User: My target is the toxin HigB-2 from Desulfovibrio sp., though the sequence I have may be only one domain of it. HigB toxins belong to bacterial toxin-antitoxin systems.
Target sequence: MRFFKLRNFERFAIKEGIPDETLKDVVAQMEAGQINANLGGLVYKQRLARPGEGKSGGYRVLLFYRQGERVFFAFGFAKASMANISQKDLTILKEQAKVLMQQPEESLGIMLKNGIIIEI
My binder is a nanobody, and this is the parent sequence I start from.
Starting binder sequence: EVQLQASGGGLVQAGGSLRLSCAASRSISSFLLMGWYRQAPGKQRELVASILSFGNAFYPDSVKGRFAISRDNAENTVYLQMNSLKPEDTAVYYCNTLVSGGEEFWGQGTQVTVSS

Predicted structure:
């Protein structure tokens, strides 16, 4: 199982003080069948607790996930910041998920060296 | 096969601006990742900006806030807007692309010279 952050998500995670281990715990929960929202096209919205708060007071993360293979953390936001994802935005997210999930290991390696994605 | 042509370099005073262009021989909508690199005499080539096909961009700290990468799919061109230029930005600038499936292509360089 390989874990990636898109660069914009890395900026969010650093700003909010979210450790990589917390992100891996979200994926471990998903691997065990705990899916908060499956938005289709390998796009998921999951709850992420803030340090010292319960899941209801924390963050939401958008991630691209294929069970047993790969995850890309794409977008994070505080619970109060977004109620719903527009159909237009969801279509864009599904295209991003498709593009990233289709990449061979060689392409991922180049993207990692470039710094546009970060591996956990 | 992809051909990339970088242009727009030149001589500029410190504090000035330049806009570099990287024109592609085919639609850039098929490119996964595009980047700008620079190499000064006696230095290693270094990344200064990159952008994914869906718009995420990355900049190293040395240029962050001063440089901006953008795409124009209609013109098959990637741009690097360079503002607040410093003498240490003097280099040959190269563009490249990673096509989906792992193949990289590089353009010819364009010289940028920033005088004090």
């Amino acid at each position: 199982m390989r874990f990636f952050k898109l660069r914009n998500f890395e900026r969010f995670a650093i700003k909010e003080g979210i450790p990589d281990e917390t992100l891996k715990d979200v994926v471990a929960q998903m691997e065990a069948g705990q899916i908060n929202a499956n938005l289709g096209g390998l796009v998921y919205k999951q709850r992420l607790a803030r340090p010292g708060e319960g899941k209801s007071g924390g963050y939401r993360v958008l991630l691209f996930y294929r069970q047993g293979e790969r995850v890309f953390f794409a977008f994070g936001f505080a619970k109060a910041s977004m109620a719903n994802i527009s159909q237009k935005d969801l279509t864009i997210l599904k295209e991003q998920a498709k593009v990233l999930m289709q990449q061979p290991e060689e392409s991922l390696g180049i993207m990692l060296k470039n710094g546009i994605i970060i591996e956990i | 096969e992809v051909q990339l042509q970088a242009s727009g370099g030149g001589l500029v005073q410190a504090g000035g601006s330049l806009r570099l262009s990287c024109a592609a021989s085919r639609s850039i909508s098929s490119f996964l990742l595009m980047g700008w690199y620079r190499q000064a005499p006696g230095k290693q080539r270094e990344l200064v900006a990159s952008i994914l096909s869906f718009g995420n961009a990355f900049y190293p700290d040395s240029v962050k806030g001063r440089f901006a990468i953008s795409r124009d799919n209609a013109e098959n061109t990637v741009y690097l807007q360079m503002n607040s230029l410093k003498p240490e930005d003097t280099a040959v600038y190269y563009c490249n692309t990673l096509v989906s499936g792992g193949e990289e292509f590089w353009g010819q360089g364009t010289q940028v010279t920033v005088s004090s």
Where on the target does it sit?

Expert: On a surface built from helices and the loops beside them. The target's Val99, Leu100, Ile110, Met111 and Ile116 give it an oily character. Around them lie polar or charged target residues: Arg7, Asn8, Arg11, Gln96, Gln103, Ser107 and Asn114. The binder meets this surface with all three of its variable loops, called CDRs. Everything here is computed, not measured: the structures are models, and each verdict on binding rests on a predicted quality of the interface.

User: Start in CDR2, with Phe58 to Tyr. Is this edit likely to be harmful to binding?

Expert: No, it is likely beneficial: predicted binding improves, so Tyr58 joins the parent sequence. Phe58 packs against the target's Arg7 and Gly115, and Tyr58 keeps both contacts. The contacts alone don't explain the gain. A plausible reason is that tyrosine keeps the aromatic ring while adding a polar group, which suits a spot beside a charged arginine.

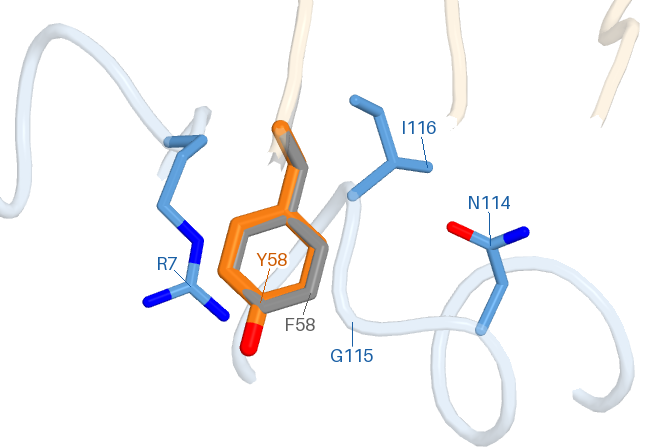
Phe58 to Tyr in the binder, with the old side chain in gray, the new one in orange, and the target's Arg7, Asn114, Gly115 and Ile116 in blue. The close-ups each come from a single predicted structure, whose polar contacts are dashed; the text follows the consensus of the predictions, so the two can differ.

User: I only have budget for variants that improve binding. Does the pair Phe54 to Thr with Asn56 to Pro qualify?

Expert: It doesn't; predicted binding falls sharply, and the parent sequence stays as it is. In the parent, Phe54 packs on the target's Gln96 and Leu100, while Asn56 hydrogen-bonds to the target's Asn8. The variant's placement is too uncertain for its new contacts to be read. Proline has no polar side chain to replace asparagine's hydrogen bond, which may contribute, but the two edits can't be separated.

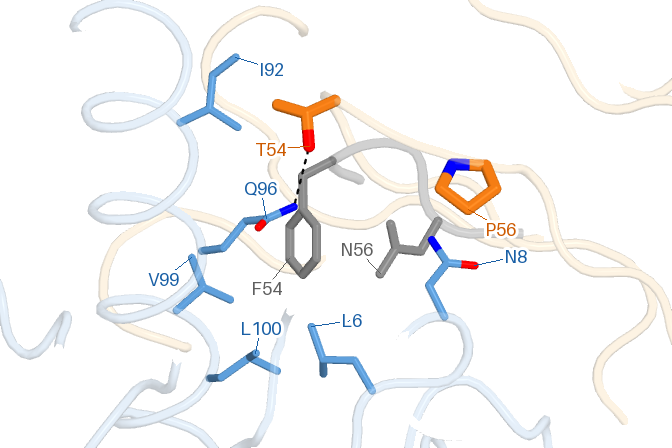
Phe54 to Thr and Asn56 to Pro in the binder, near the target's Leu6, Asn8, Ile92, Gln96, Val99 and Leu100.

User: Briefly: Ser53 to Phe together with Phe54 to Thr, and binding?

Expert: The pair improves it, by a large predicted margin, and both edits are carried forward. Ser53 has no steady contact with the target, whereas Phe53 packs on the target's Gln96, Val99 and Leu100. Thr54 keeps only the Gln96 contact. Nearby, the side chain of Asn56 now also hydrogen-bonds to the backbone of the target's Arg7 and Asn8. The likely benefit is a large aromatic side chain against an oily patch, though the two edits are only seen together.

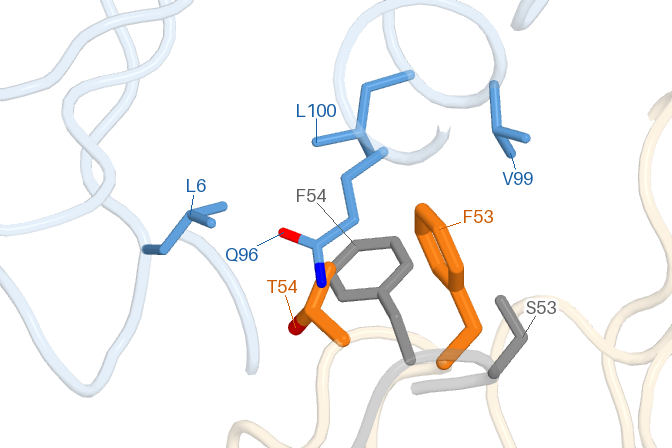
Ser53 to Phe and Phe54 to Thr in the binder, near the target's Leu6, Gln96, Val99 and Leu100.

User: Leu32 to His with Tyr58 to Gln: keep or toss, binding-wise?

Expert: Toss; binding is predicted to worsen. Leu32, in CDR1, packs on the target's Gln103 and Met111. His32 instead hydrogen-bonds to Gln103 and packs on Val99, losing Met111. Gln58 keeps Tyr58's contacts with the target's Arg7, Gly115 and Ile116, and even adds a hydrogen bond to Arg7. Elsewhere, Tyr37 and Ser100 lose their hydrogen bonds to the target's Asn114 and Gln103. A polar side chain facing oily Met111 may be part of the cost, but the pair hides each edit's share.

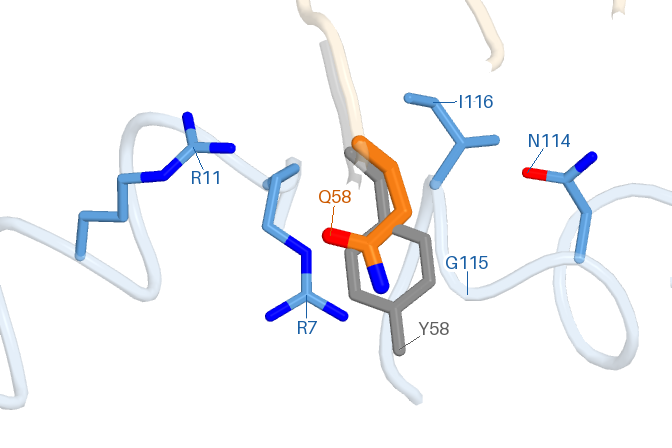
Tyr58 to Gln in the binder, near the target's Arg7, Arg11, Asn114, Gly115 and Ile116.

User: Does pairing Leu33 to Phe with Ile51 to Arg strengthen or weaken the complex with the target?

Expert: It weakens it, and the predicted drop is large. Leu33 packs on the target's Met111, Asn114 and Ile116, but Phe33 keeps only a slight touch on Ile116. Ile51 has a marginal contact with Ile116, and Arg51 has no steady one. Hydrogen bonds from Ser50 to Asn114 and from Gly102's backbone to Ser107 disappear too. The bulkier ring at 33 may not fit the space leucine fills, though Arg51 could share the blame. The parent sequence stands.

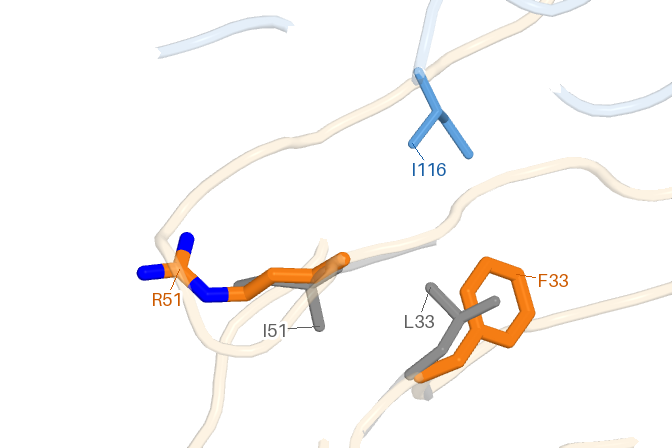
Leu33 to Phe and Ile51 to Arg, with the old binder laid onto the new pose, near the target's Ile116.

User: Is Thr54 to Ile with Tyr58 to Ser likely to be harmful to binding?

Expert: Yes, likely very harmful, so neither edit is kept. Thr54 packs on the target's Gln96, and Tyr58 covers Arg7, Gly115 and Ile116. The model can't settle on a dependable placement for this variant, so there are no trustworthy new contacts to compare. Serine is much smaller than tyrosine and has no ring, which could leave that area poorly covered. How much Ile54 adds is unknown.

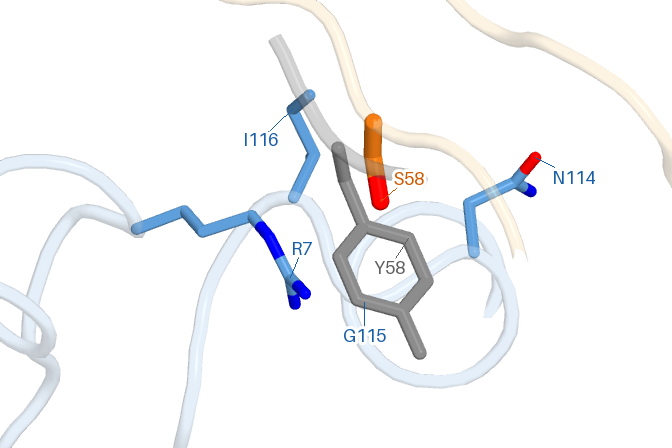
Tyr58 to Ser in the binder, near the target's Arg7, Asn114, Gly115 and Ile116.

User: Again, I can only pay for improvements. Does Leu32 to Asn with Tyr58 to His qualify?

Expert: It doesn't; predicted binding goes down. Asn32 gains a hydrogen bond to the target's Gln103 but gives up leucine's packing on Gln103 and Met111. His58 still packs on the target's Arg7, Gly115 and Ile116. Three hydrogen bonds vanish elsewhere: Tyr37 to Asn114, Ser100 to Gln103, and Gly102's backbone to Ser107. Trading an oily side chain for a polar one at 32 probably costs something, but histidine's part can't be isolated. The parent sequence is unchanged.

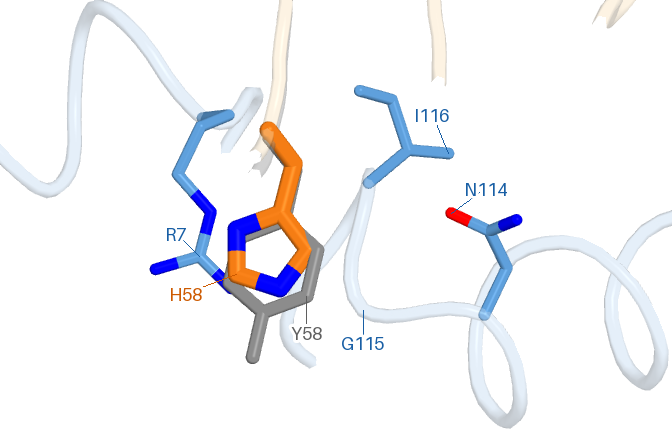
Tyr58 to His in the binder, near the target's Arg7, Asn114, Gly115 and Ile116.

User: Briefly: Leu32 to Val alone, and binding?

Expert: No real effect is predicted, so the parent sequence keeps Leu32. Val32 still packs on the target's Gln103 and Met111. Leu98 gains a contact with Met111, while Ser100 loses its hydrogen bond to Gln103. Valine is smaller but just as oily, which probably explains why it is tolerated.

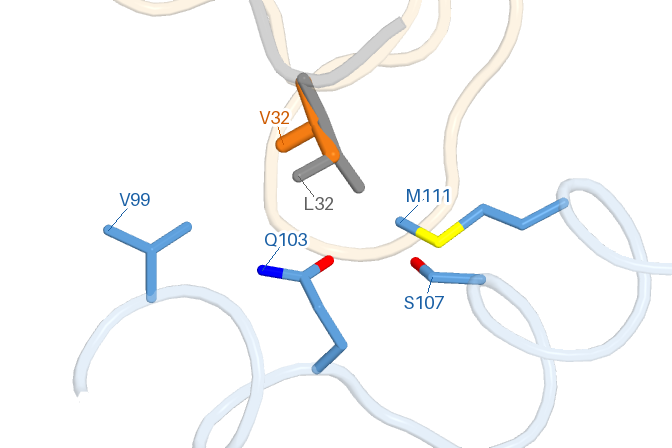
Leu32 to Val in the binder, near the target's Val99, Gln103, Ser107 and Met111.

User: Thr54 to Leu with Ala57 to Thr: keep or toss?

Expert: Toss; binding is predicted to worsen greatly. The edited positions look almost undisturbed: Leu54 still packs on the target's Gln96, and the backbone of residue 57 still hydrogen-bonds to Arg11. The losses are at neighbors. Tyr37 no longer hydrogen-bonds to Asn114, and Asn56 loses its bonds to the backbone of Arg7 and Asn8. The contacts don't show which edit is responsible.

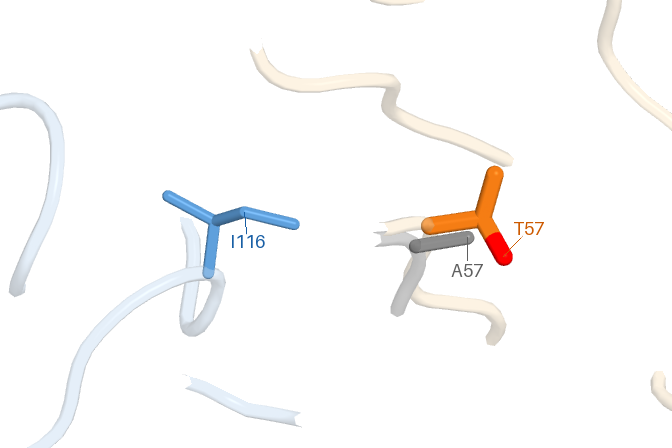
Ala57 to Thr in the binder, near the target's Ile116.

User: Does Leu32 to Asp strengthen or weaken the complex with the target?

Expert: It weakens it, with a large predicted loss from this single edit. Leu32's packing on the target's Gln103 and Met111 is what is at stake, but the variant's placement is too unsure to say what Asp32 touches. The likely problem is a negative charge where an oily side chain had faced Met111. Leu32 stays.

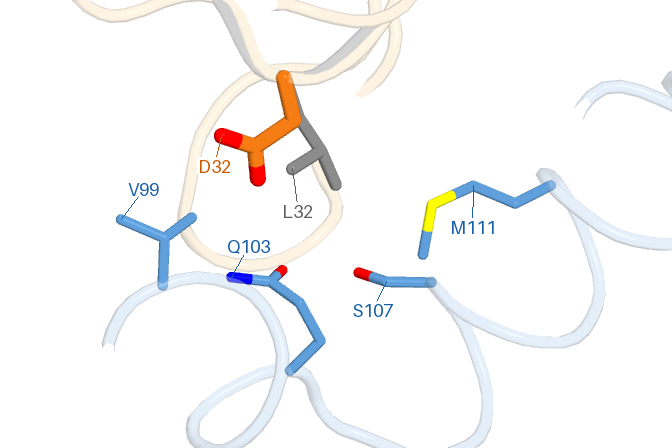
Leu32 to Asp, with the variant laid onto the earlier design's pose, near the target's Val99, Gln103, Ser107 and Met111.

User: Is Asn56 to Asp, combined with Ala57 to Thr, likely to be harmful to binding?

Expert: No, likely beneficial: predicted binding improves, and both edits enter the parent sequence. Asp56 keeps everything Asn56 had, namely packing on the target's Asn8, a hydrogen bond to that residue, and side-chain hydrogen bonds to the backbone of Arg7 and Asn8. Thr57 loses the backbone hydrogen bond to Arg11 and only grazes Arg7, Arg11 and Ile116. A negative charge near two positive arginines may help, but the pair doesn't prove that Asp56 earns the gain.

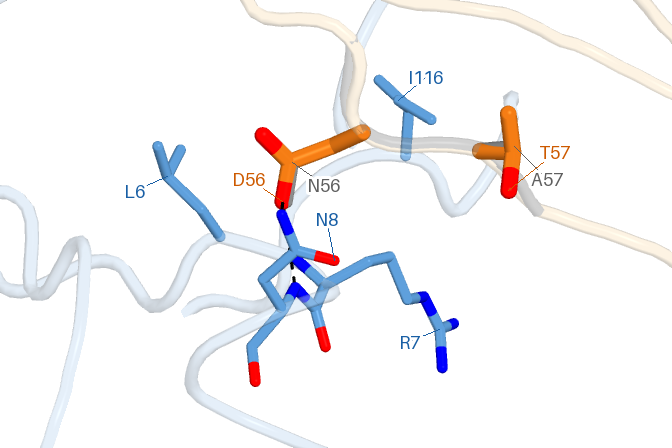
Asn56 to Asp and Ala57 to Thr in the binder, near the target's Leu6, Arg7, Asn8 and Ile116.

User: Improvements only, remember. Does Leu32 to Val with Phe53 to Ile qualify?

Expert: It doesn't; predicted binding is flat, and the parent sequence stays put. Val32 again holds the target's Gln103 and Met111. Ile53 keeps Phe53's packing on Val99 and Leu100, and swaps packing on Gln96 for a backbone hydrogen bond to it. Thr54 also picks up a contact with the target's Leu6. Both replacements are oily, which fits their neighbors and probably explains the small change.

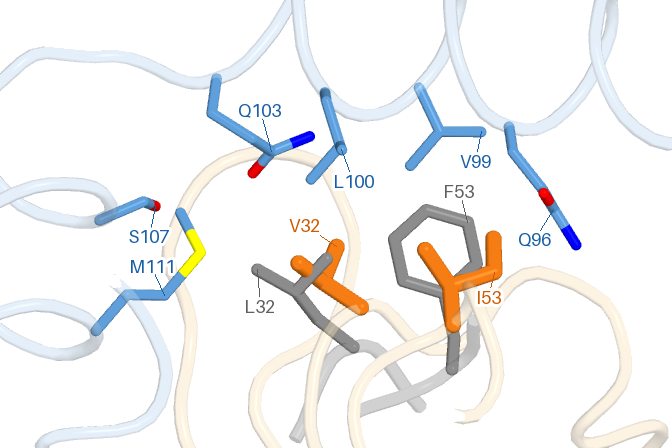
Leu32 to Val and Phe53 to Ile in the binder, near the target's Gln96, Val99, Leu100, Gln103, Ser107 and Met111.

User: Briefly: Leu33 to Met with Tyr58 to Glu, and binding?

Expert: The pair impairs it, by a large predicted margin. Glu58 forms a salt bridge with the target's Arg7 but loses Gly115 and Ile116. Met33 keeps Ile116 and loses Met111 and Asn114. The whole binder shifts: Asp56 gains salt bridges with Arg7 and Arg11, while Leu47 and Ser50 lose their contacts with Asn114. The extra charge pairing apparently doesn't make up for the lost packing. Neither edit is kept, and their shares can't be told apart.

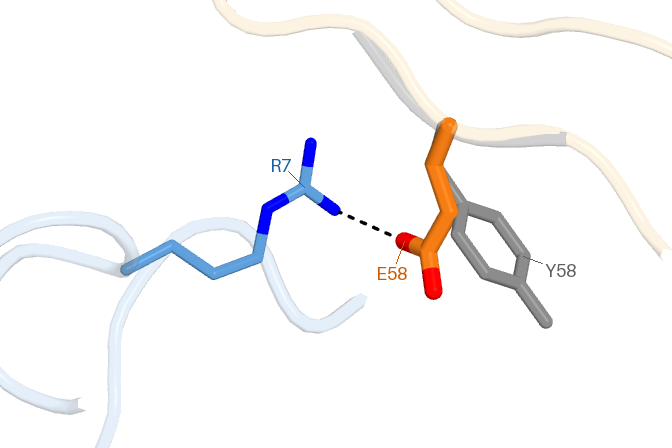
Tyr58 to Glu, with the old binder laid onto the new pose, near the target's Arg7.

User: Thr54 to Leu with Tyr58 to Arg: keep or toss, binding-wise?

Expert: Toss; a large loss is predicted. Leu54 actually gains packing, touching the target's Leu6, Phe64, Gln96 and Leu100. Arg58 still packs on Arg7 and Gly115 but loses Ile116, and it brings a positive charge close to Arg7, which is also positive. Asp56 loses its hydrogen bond to Asn8 as well. Repulsion between the two arginines is a reasonable suspect, though Leu54 can't be cleared.

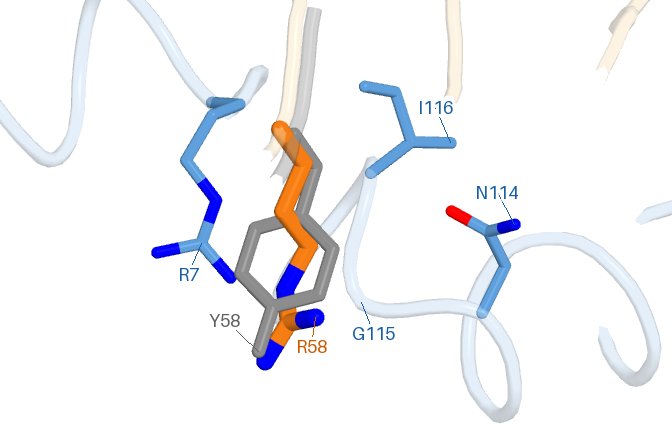
Tyr58 to Arg in the binder, near the target's Arg7, Asn114, Gly115 and Ile116.

User: Does Leu52 to Pro strengthen or weaken the complex with the target?

Expert: It weakens it, and the predicted damage from this one edit is large. Pro52 still packs on the target's Ile116, as Leu52 does, so the direct contact doesn't explain the result. The losses lie around it: Leu33 drops Met111, Leu47 drops Asn114, and Ser50 loses its hydrogen bond to Asn114. A new salt bridge between Asp56 and Arg11 doesn't offset them. Leu52 remains.

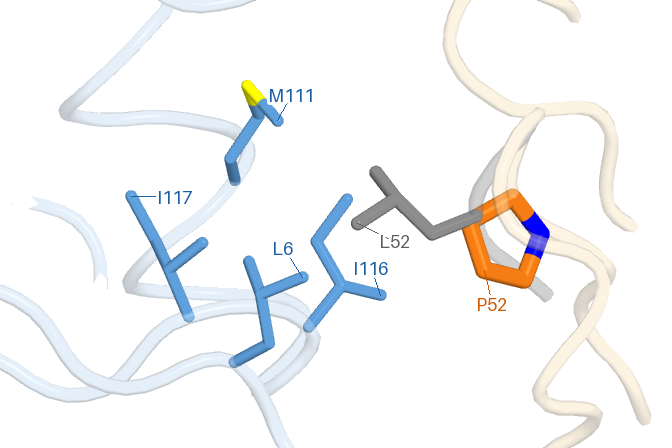
Leu52 to Pro in the binder, near the target's Leu6, Met111, Ile116 and Ile117.

User: Is Phe53 to Leu with Thr54 to Val likely to be harmful to binding?

Expert: Yes, likely very harmful. Phe53 covers the target's Gln96, Val99 and Leu100, but Leu53 holds only Val99. Val54 keeps Gln96 and adds Leu6. The smaller side chain at 53 probably leaves part of the oily patch uncovered; Ile53, by contrast, keeps Leu100 in its near-neutral variant. Val54 may also contribute, so the cause stays open, and the parent sequence is unchanged.

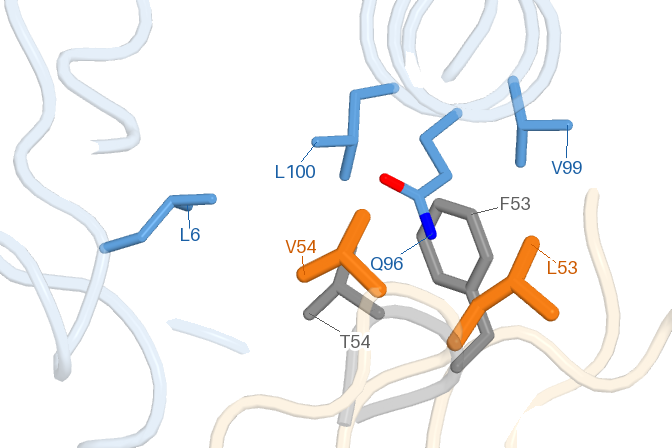
Phe53 to Leu and Thr54 to Val in the binder, near the target's Leu6, Gln96, Val99 and Leu100.

User: Over to CDR3, still on a budget for improvements only. Does Gly102 to Tyr qualify?

Expert: It doesn't; predicted binding is flat, so Gly102 stays. Its backbone hydrogen bond to the target's Ser107 is lost, but Gly101's backbone makes one there instead. Tyr102 packs on Glu106. Against that, the hydrogen bonds from Ser100 and from Gly101's backbone to Gln103 go, as does Leu98's packing on Ser107. Gains and losses seem roughly to cancel.

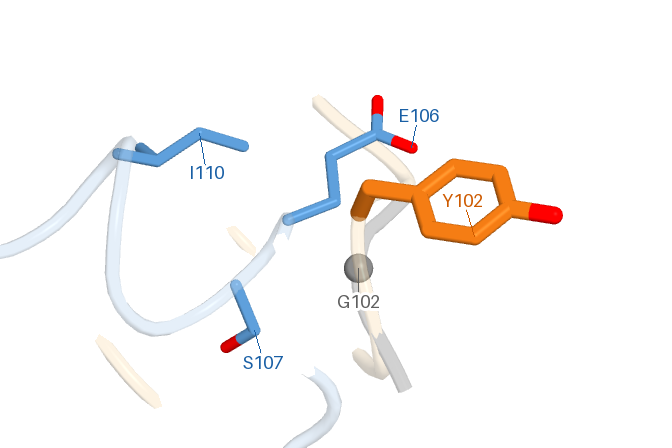
Gly102 to Tyr in the binder, near the target's Glu106, Ser107 and Ile110.

User: Briefly: Leu33 to Pro with Gly102 to Asn, and binding?

Expert: The pair impairs it, with a large predicted drop. Pro33 keeps the target's Met111 and Ile116 but loses Asn114. Asn102 packs on Glu106 and Ser107 without the backbone hydrogen bond Gly102 makes. Around them, Leu32 loses Met111, Glu104 loses Ile110, and Gly101's backbone loses its hydrogen bond to Gln103. Proline's smaller side chain may fill the space at 33 less well, but Asn102 could matter too. Both edits are dropped.

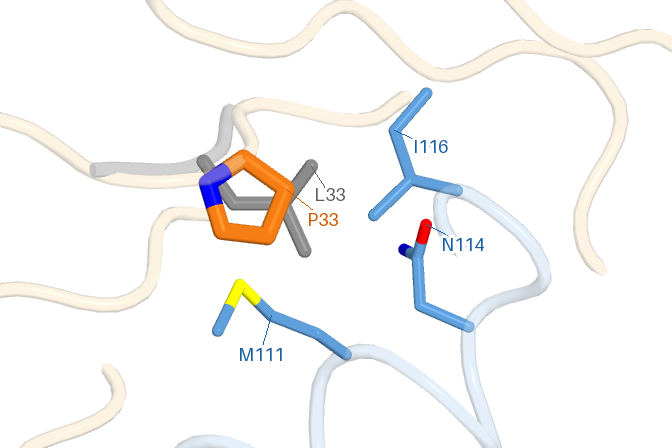
Leu33 to Pro in the binder, near the target's Met111, Asn114 and Ile116.

User: And Leu33 to Tyr by itself: keep or toss?

Expert: Toss; binding is predicted to worsen. Tyr33 keeps the target's Met111 and Asn114 and gains Ile110, but loses Ile116. Tyrosine is larger and more polar than leucine, which probably suits this oily pocket less well. Leu33 stays in the parent sequence.

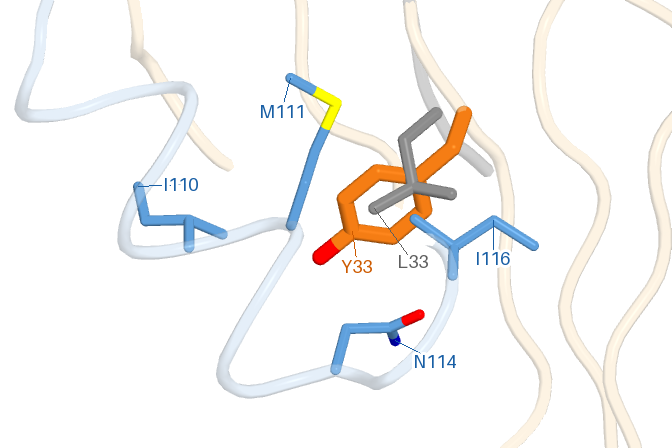
Leu33 to Tyr in the binder, near the target's Ile110, Met111, Asn114 and Ile116.

User: So which sequence comes out best?

Expert: The parent sequence as it now stands, carrying Phe53, Thr54, Asp56, Thr57 and Tyr58. It is predicted to bind far better than the starting sequence, though whether it binds in reality is unknown.
Best binder sequence: EVQLQASGGGLVQAGGSLRLSCAASRSISSFLLMGWYRQAPGKQRELVASILFTGDTYYPDSVKGRFAISRDNAENTVYLQMNSLKPEDTAVYYCNTLVSGGEEFWGQGTQVTVSS

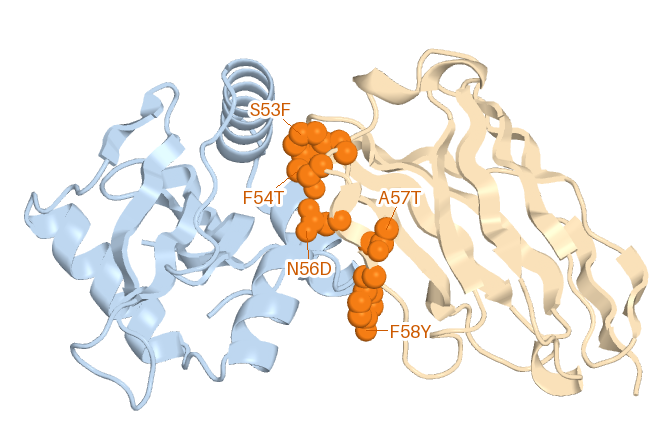
The whole complex, with the target in pale blue, the binder in pale orange, and the side chains that differ from the start as orange spheres.

User: What does this target want from a binder, then?

Expert: The predictions favor an oily core with polar and charged contacts at its edge. In CDR1, position 32 wants a mid-sized oily side chain: leucine and valine look equivalent, aspartate alone is very costly, and histidine and asparagine appear only in losing pairs. Position 33 favors leucine, which reaches the target's Met111, Asn114 and Ile116. Tyrosine alone is worse there, and phenylalanine, methionine and proline all sit in pairs that lose badly.

In CDR2, Leu52 should stay, since proline alone is damaging. Position 53 favors a large oily side chain against the target's Val99 and Leu100. Phenylalanine does this well, and isoleucine seems tolerable alongside Val32. Thr54 works beside Phe53, while isoleucine, leucine and valine at 54 appear only in losing pairs. Position 56 suits a side chain that can hydrogen-bond near the target's Arg7 and Asn8; aspartate is favored, though it arrives together with Thr57.

Position 58 has the clearest preference: tyrosine beats phenylalanine as a lone edit. Glutamine, serine, histidine, glutamate and arginine all come in losing pairs, so their individual costs are uncertain, but a positive charge beside Arg7 is a sensible thing to avoid.

In CDR3, Leu98 packs on the target's Ser107 and Ile110, while Ser100 and the backbones of Gly101 and Gly102 hydrogen-bond to Gln103 and Ser107. Position 102 tolerates tyrosine. Above all, a new hydrogen bond or salt bridge is not enough by itself: several variants gain one and are still predicted to bind worse when packing or neighboring contacts are lost.